Interviewer: A helical phenylalanine flanked by arginines marks this site on the target, a DUF3291 domain-containing protein from Actinomadura. The binder is a nanobody.

Target sequence: MTRFVRFWKDGGGAAGDGPVHVSMNDYLVHRFRDVPRVARAGLRFRRAWPETEGALGLWLATAGDGRRQISVSVWREPADLKLFVHSPSHRQVVRDFRDAGALITTAWTAERLDRRLIWGQAVERLTGALPEARHH

Starting nanobody: QLQLVESGGGLVQPGGSLRLSCEASGFTFSVFLMAWYRQAPGKQRELVAFILPDGSAGYADSVKGRFTISRDNAKNTVYLQMNSLRPEDTAIYYCAKLTPDDSLPDPLYWGKGTPVTVSS

Here is the predicted structure of the unmutated complex.
């Protein structure tokens, strides 16, 4: 049974009652010694989340020995995620960590901004179908 | 200002136990990743365990099942419970703060260290 330790951070964006765009990064760090600097990158984004354009919320989570680092970001619309992905800070994280682990990215639409609903959807994707996807 | 003060090290026989403590001050402890590193003579400093703000923790393979990291955010303190100690655990143990500030030359901030010797 996979146990996740997780915490939520509100974004600064305003949400209506309608659908939201969700992006999940499931990152497995190759070496234990690299885990602190990967976790640091996540915590930096968490700190900045209230000022991140279009961001509604962020789950950060770890599993097992800490090598599995998960982010679930929630966006007003897909364009806001695209802007974030092209930001200098995000591009630096990609450069810094491209060789430190293996990444699986998943995206979906949630019917509303509900952090418990969204976490349940993330867990289904992390535990129900994903073990075979990590063979690459 | 920022201080990390380790304590609890000492001389212990193989199979024994020690509990290390690290008191932190000068920063908002509850929002930072904290870690224990160790350095044996002639070796590079190595990560032993880390703990996130929410208590999630990870361990080096060499210490899994024997060491437990914990934190008490109300006391600004991180602990390392070390059980079933072995001679290869002999080292100076350092408490470390993971800093999000990329302008610093060292991404981790270090305490003074507390020596642990495991010897028959």
């Amino acid at each position: 049974m996979t146990r996740f330790v997780r915490f939520w951070k509100d974004g600064g964006g305003a949400a209506g009652d309608g659908p939201v765009h969700v992006s999940m990064n499931d990152y497995l760090v190759h070496r234990f010694r690299d885990v602190p600097r990967v976790a640091r990158a996540g915590l930096r984004f968490r700190r900045a989340w209230p000022e991140t354009e279009g961001a509604l919320g962020l789950w950060l989570a770890t599993a097992g020995d800490g090598r599995r680092q998960i982010s679930v970001s929630v966006w007003r619309e897909p364009a806001d995620l695209k802007l974030f992905v092209h930001s200098p800070s995000h591009r630096q994280v990609v450069r810094d960590f491209r060789d430190a682990g293996a990444l699986i990215t998943t995206a979906w639409t949630a019917e509303r901004l509900d952090r418990r609903l969204i976490w349940g959807q993330a867990v289904e994707r992390l535990t129900g179908a994903l073990p075979e996807a990590r063979h690459h | 200002q920022l201080q990390l003060v380790e304590s609890g090290g000492g001389l212990v026989q193989p199979g024994g136990s020690l509990r290390l403590s690290c008191e932190a001050s000068g920063f908002t402890f509850s929002v930072f990743l904290m870690a224990w590193y160790r350095q044996a003579p002639g070796k590079q400093r190595e990560l032993v365990a880390f703990i996130l703000p929410d208590g999630s923790a990870g361990y080096a393979d060499s210490v899994k099942g024997r060491f437990t990291i914990s934190r008490d955010n109300a006391k600004n303190t991180v602990y390392l419970q070390m059980n079933s100690l072995r001679p290869e655990d002999t080292a100076i143990y350092y408490c470390a703060k993971l800093t999000p500030d990329d302008s610093l030359p060292d991404p981790l901030y270090w305490g003074k260290g507390t020596p642990v010797t495991v010897s028959s």

How do they meet?

Designer: Target Phe32 rests against binder Leu47, Phe50 and Ala60, while CDR3 reaches target Arg40, Arg44 and Arg47. Every complex here is a computed model, and every outcome a prediction rather than a measurement. Numbering runs sequentially along each chain, without an antibody scheme.

Interviewer: The first step mutates the binder with M34S and S56R. What happens?

Designer: Met34 in CDR1 has no lasting target contact, and Ser56 in CDR2 touches target Val5. The pair is predicted to bind far better and becomes the incumbent, the design that carries forward. Arg56 keeps that contact and hydrogen-bonds to the backbone and side chain of target Thr62, while binder Asp101 gains a salt bridge to target Arg47. Arginine's reach may help, but Ser34, though off the interface, could contribute indirectly.

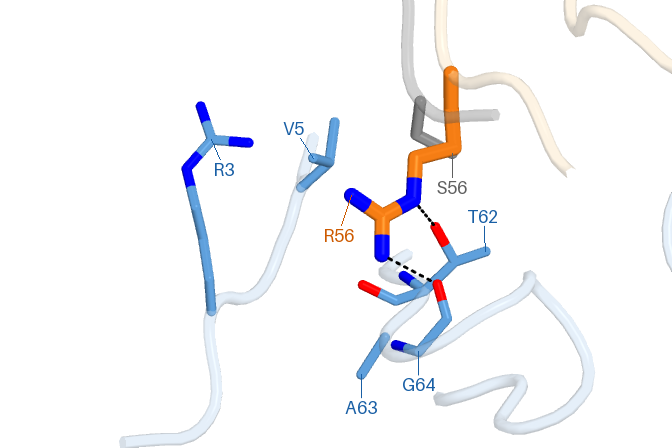
S56R near target Val5, Thr62 and Gly64, with the old side chain gray, the new one orange and target residues blue. The close-ups each come from a single predicted structure, whose polar contacts are dashed; only those that persist from model to model count as bonds in the text.

Interviewer: What about L98R?

Designer: Leu98 in CDR3 lies against target Pro36 and Arg40. The mutant is predicted to bind far worse. It has no reliable placement, so repulsion from the target's arginines is only a plausible explanation.

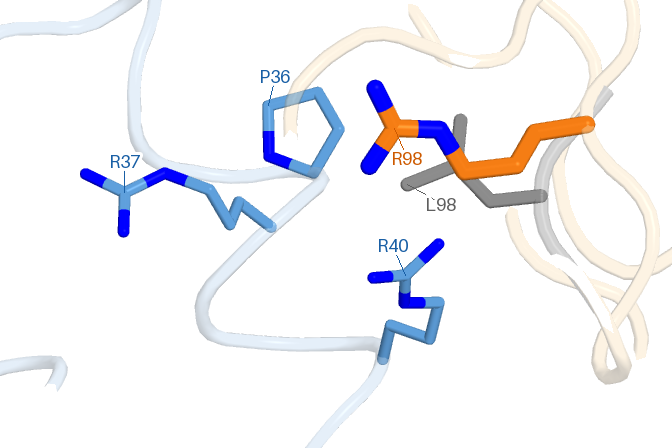
L98R beside target Pro36, Arg37 and Arg40.

Interviewer: And D102N, in the same loop?

Designer: Asp102 forms a salt bridge with target Arg44. Predicted binding is about the same, and the incumbent stays. Asn102 hydrogen-bonds to that arginine, which may compensate for the missing charge.

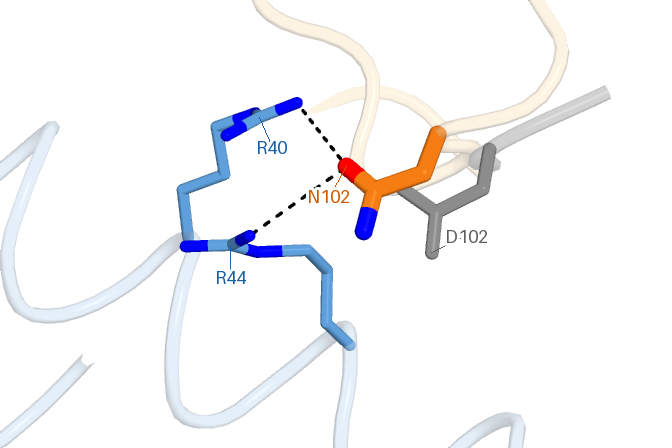
D102N with target Arg40 and Arg44.

Interviewer: How does L33M fare?

Designer: Leu33 in CDR1 touches target Pro36. The modelled interface deteriorates. Methionine keeps that contact and adds target Ala39, so the contacts don't explain the decline.

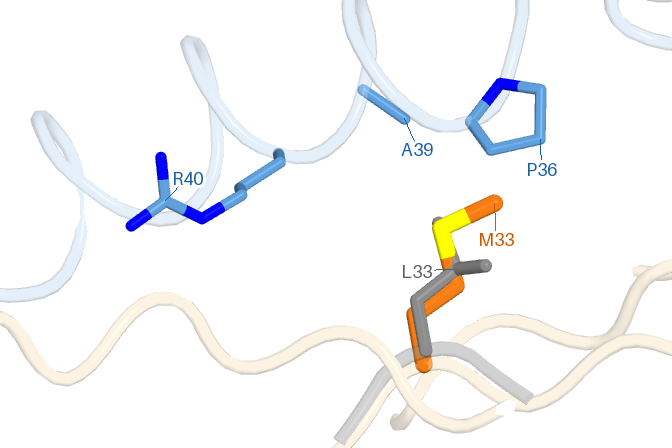
L33M near target Pro36, Ala39 and Arg40.

Interviewer: What does T99E do?

Designer: The backbone of Thr99 in CDR3 hydrogen-bonds to target Arg40. This variant is predicted to bind much more weakly. Glu99 only grazes that arginine, and binder Pro100 leaves target Leu43 and Arg44. Disturbing the loop apparently outweighs a complementary charge.

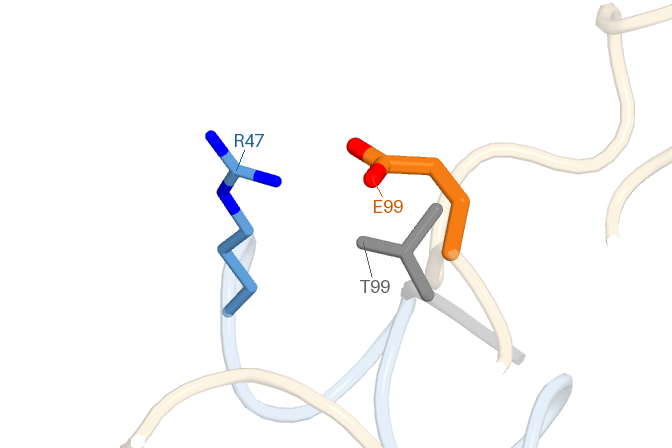
T99E with target Arg47.

Interviewer: Suppose L33T and L98D come together?

Designer: Both leucines touch target Pro36, and Leu98 also meets target Arg40. Predicted binding is far worse, and no dependable arrangement emerges. Lost nonpolar packing is a likely cause, though neither mutation can be singled out.

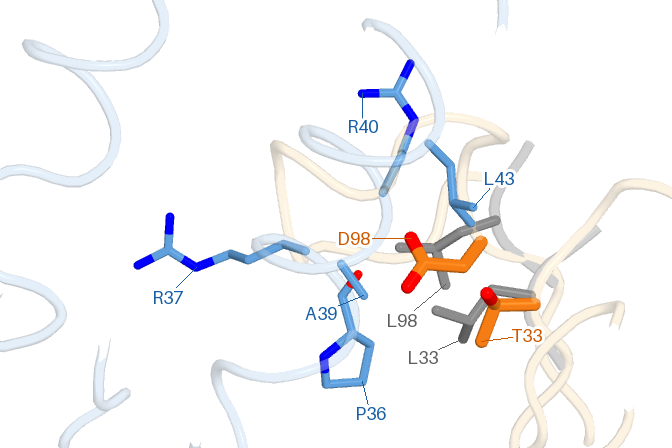
L98D and L33T overlaid on the earlier pose, near target Pro36, Arg40 and Leu43.

Interviewer: What about L33D alone?

Designer: The incumbent still has Leu33 against target Pro36. With aspartate it is predicted to bind far more weakly. The binding geometry becomes uncertain, perhaps because a carboxylate is costly to bury against a proline ring.

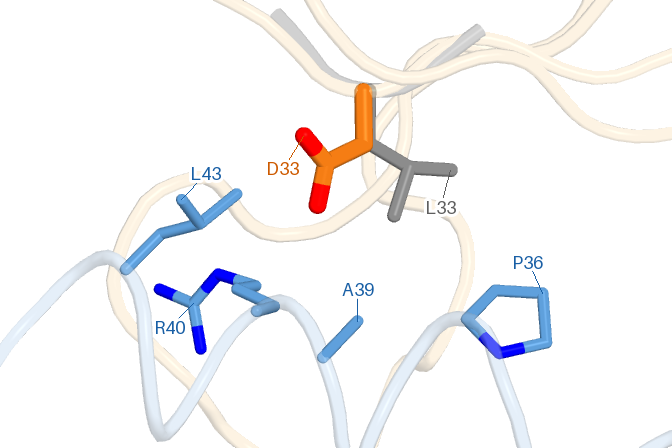
L33D overlaid on the earlier pose, beside target Pro36, Ala39 and Leu43.

Interviewer: And the longer acid, L33E?

Designer: It replaces the same leucine on target Pro36, and the modelled interface deteriorates sharply. Again there is no trustworthy placement, suggesting that extra reach doesn't make a charge acceptable here.

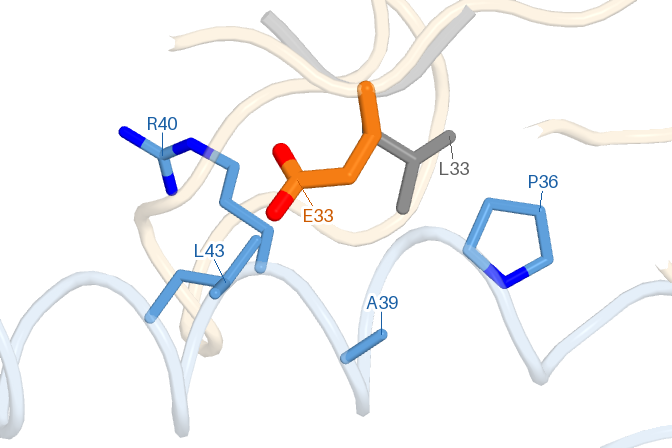
L33E overlaid on the earlier pose, near target Pro36, Ala39 and Arg40.

Interviewer: In CDR2, what comes of F50R?

Designer: Phe50 sits against target Phe32 and Val35. The mutant is predicted to bind much worse. Its position on the target is unresolved, but that hydrophobic patch probably suits a ring better than a charge.

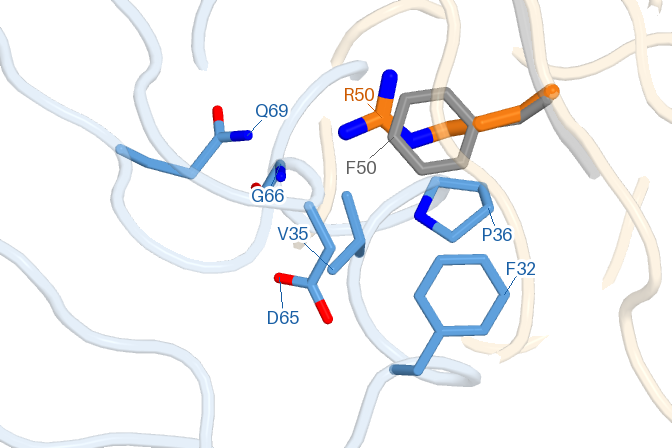
F50R overlaid on the earlier pose, with target Phe32, Val35 and Asp65.

Interviewer: How about Y59M?

Designer: Tyr59 in CDR2 just brushes target Phe32 and Asp65. The modelled interface improves, making this the incumbent. Met59 forms a backbone-to-backbone hydrogen bond with target Asp65; binder Phe50 gains target Gly66, and binder Leu52 gains target Ala39 and Leu43, although the salt bridge to target Arg47 goes. The benefit seems indirect, through how the loop settles.

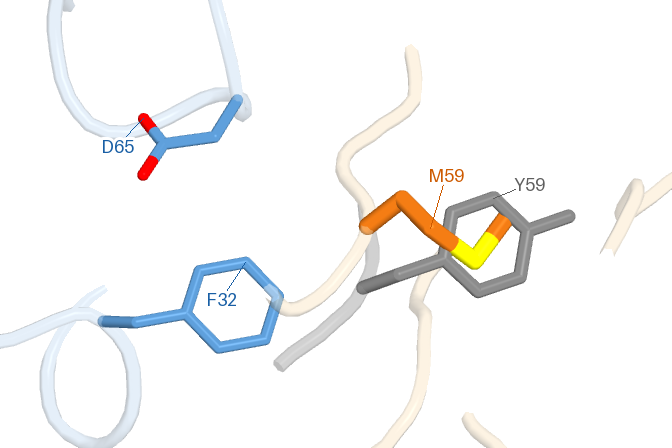
Y59M beside target Phe32 and Asp65.

Interviewer: On that background, what does L33A do?

Designer: Leu33 still contacts target Pro36. The alanine version is predicted to bind far more weakly. Ala33 makes no persistent contact, binder Leu52 and Pro100 lose target Leu43, and binder Asp102 approaches the like-charged target Asp96. Taken together, the variants suggest this pose needs leucine's particular size and branched, nonpolar shape.

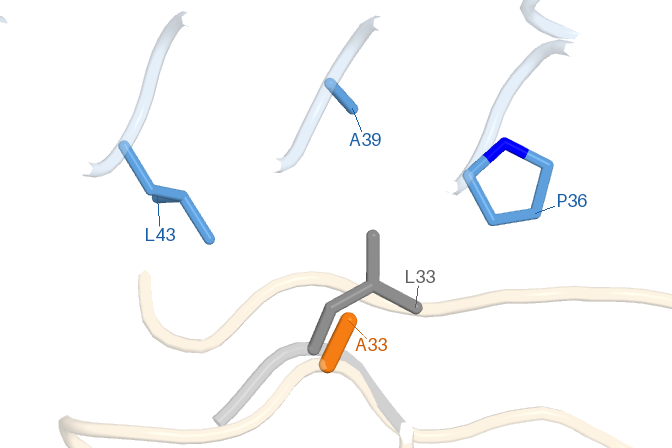
L33A near target Pro36, Ala39 and Leu43.

Interviewer: What happens with G58N?

Designer: Gly58 in CDR2 has only glancing contact with target Phe32, Asp65 and Gly66. The mutant is predicted to bind more tightly and takes over as incumbent. Asn58 rests on target Phe32 and hydrogen-bonds to target Asp65, plausibly anchoring the loop. The nanobody also shifts: its own Phe32 now meets target Phe7, Ala39 and Leu43, its Leu52 leaves the latter two, and its Leu33 leaves target Pro36.

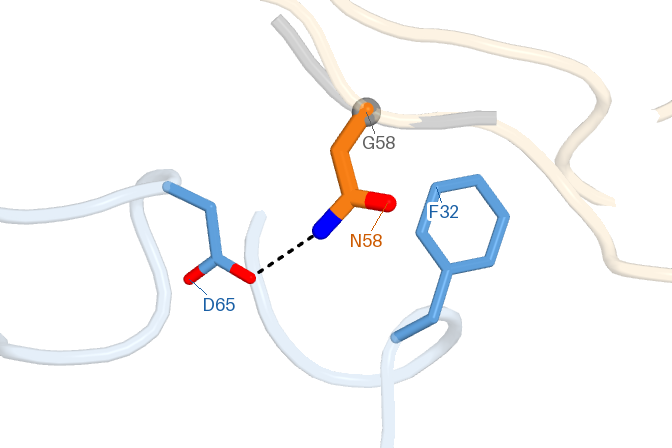
G58N with target Phe32 and Asp65, the old binder overlaid on the new pose.

Interviewer: And R56K?

Designer: Arg56 now lies along target Arg3 and Gly64, hydrogen-bonding to their backbones despite the nearby positive charge. The lysine variant is predicted to bind worse. It scarcely reaches target Gly64, and binder Asn58 loses its hydrogen bond. Charge alone is apparently insufficient.

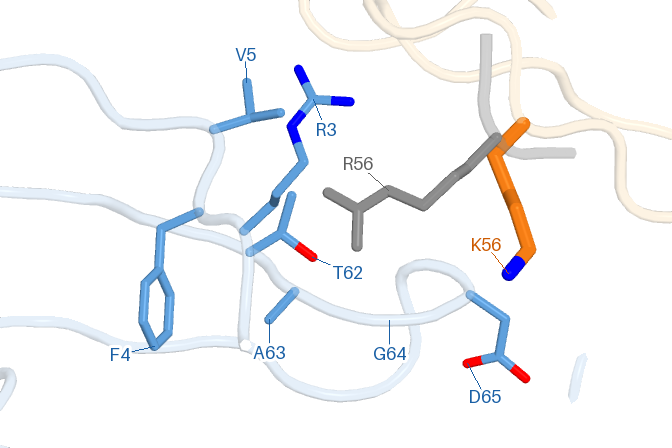
R56K among target Arg3, Thr62, Gly64 and Asp65.

Interviewer: What about the uncharged R56Q?

Designer: The same arginine's bonds to target Arg3 and Gly64 are in play. The modelled interface deteriorates. Gln56 touches target Gly64 without those bonds, and binder Leu52 loses target Thr62. Arginine's long reach and branched hydrogen-bond donor probably suit this stretch of backbone.

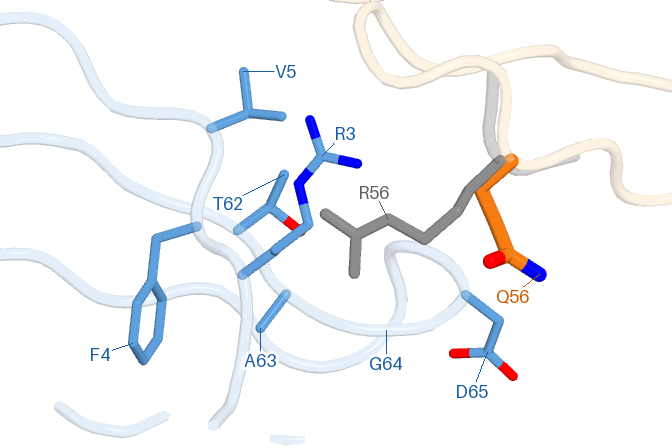
R56Q near target Arg3, Thr62 and Gly64.

Interviewer: The next step pairs L52Q with M59F. How does it compare?

Designer: In CDR2, Leu52 leans on target Thr62, while Met59 now only skims target Phe32. Predicted binding hardly changes, so neither is kept. Gln52 hydrogen-bonds to target Thr62 and the Gly64 backbone, Phe59 remains peripheral, and binder Leu33 regains target Pro36. The new bonds may merely repay the cost of burying an amide.

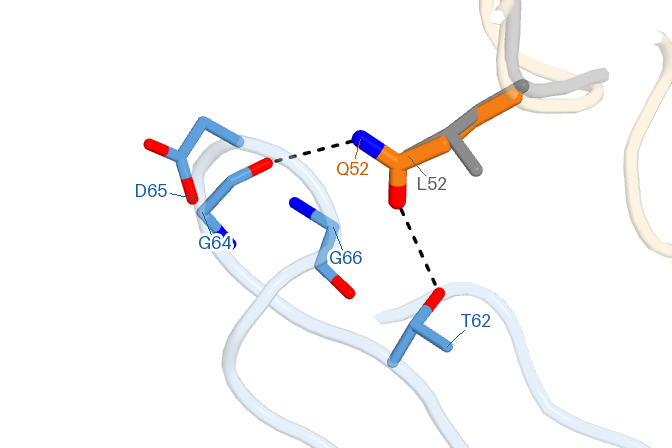
L52Q beside target Thr62 and Gly64.

Interviewer: What does N58F bring?

Designer: Asn58 touches target Phe32 and bonds to target Asp65. The replacement is predicted to bind far worse. The ring contacts target Phe32, Thr62, Asp65 and Gly66, but the hydrogen bond is gone and the nanobody moves, taking its Phe32 off target Phe7, Ala39 and Leu43. Added bulk seems to displace better packing elsewhere.

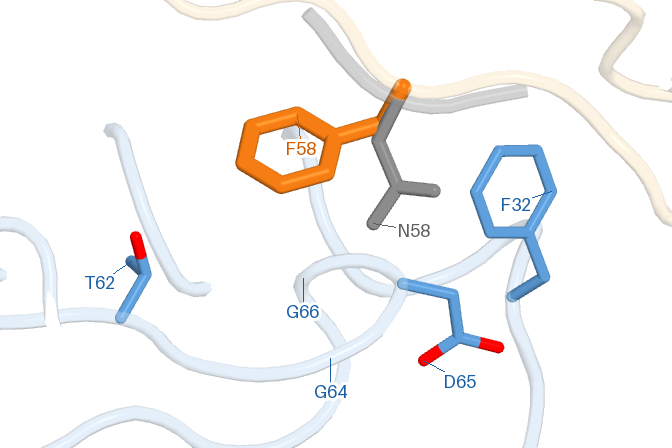
N58F with target Phe32, Thr62 and Asp65, the old binder overlaid on the new pose.

Interviewer: And F32Q together with F50E?

Designer: Binder Phe32 covers target Phe7, Ala39, Leu43 and Thr62; binder Phe50 covers target Phe32, Val35, Asp65 and Gly66. The modelled interface deteriorates greatly. Gln32 hardly reaches target Phe7, Glu50 retains only target Phe32 and Val35, and binder Asp54 loses its salt bridge to target Arg3. Lost aromatic packing is the likely reason, though each mutation's share is unknown.

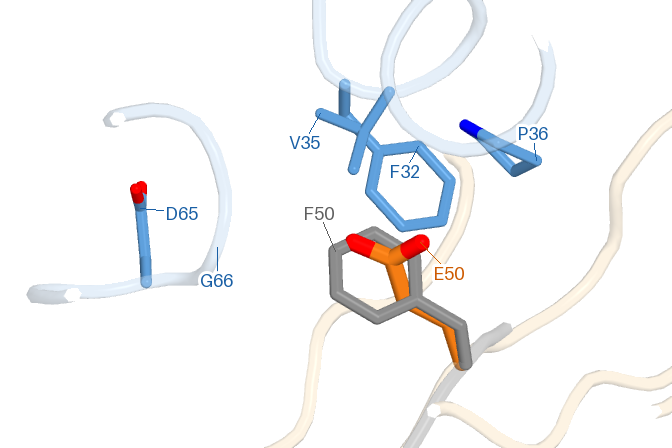
F50E near target Phe32, Val35, Asp65 and Gly66.

Interviewer: How does P107M turn out?

Designer: Pro107 in CDR3 rests on target Leu43 and Arg44. Predicted binding is essentially level, and the incumbent remains. Methionine additionally reaches target Arg47, but binder Asp106 loses its salt bridges to target Arg40 and Arg44, so gains and losses may cancel.

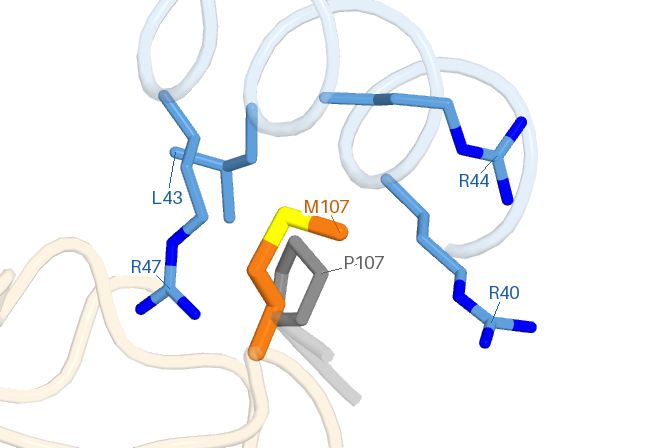
P107M among target Arg40, Leu43, Arg44 and Arg47.

Interviewer: Which design comes out best overall?

Designer: The one carrying M34S, S56R, G58N and Y59M. It is predicted to bind far better than the start, with a confidently modelled interface.

Final sequence: QLQLVESGGGLVQPGGSLRLSCEASGFTFSVFLSAWYRQAPGKQRELVAFILPDGRANMADSVKGRFTISRDNAKNTVYLQMNSLRPEDTAIYYCAKLTPDDSLPDPLYWGKGTPVTVSS

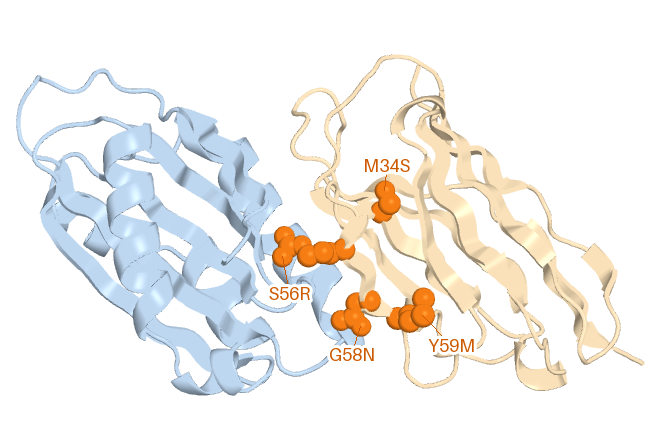
The whole final complex, target pale blue and binder pale orange, with side chains that differ from the start as orange spheres.

Interviewer: So what does this target want from a binder?

Designer: The predictions favor a nonpolar centre: aromatic rings at binder positions 32 and 50, with leucines at 47 and 98, covering target Phe7, Phe32, Val35, Pro36 and Leu43. They also favor binder Leu33, although its alternatives all precede the shift in pose.

Around that centre, they favor hydrogen bonds from binder Arg56 to the target backbone and from a compact Asn58 to target Asp65. Binder Asp54, Asp102 and Asp106 pair with the target's basic residues, while binder positions 52, 59, 102 and 107 show some tolerance.

They argue against charges at binder positions 33, 50 and 98, glutamate at 99, lysine or glutamine at 56, and a bulky ring at 58. Even on this arginine-rich surface, an added acid is no guarantee of better predicted binding, especially where it replaces hydrophobic packing.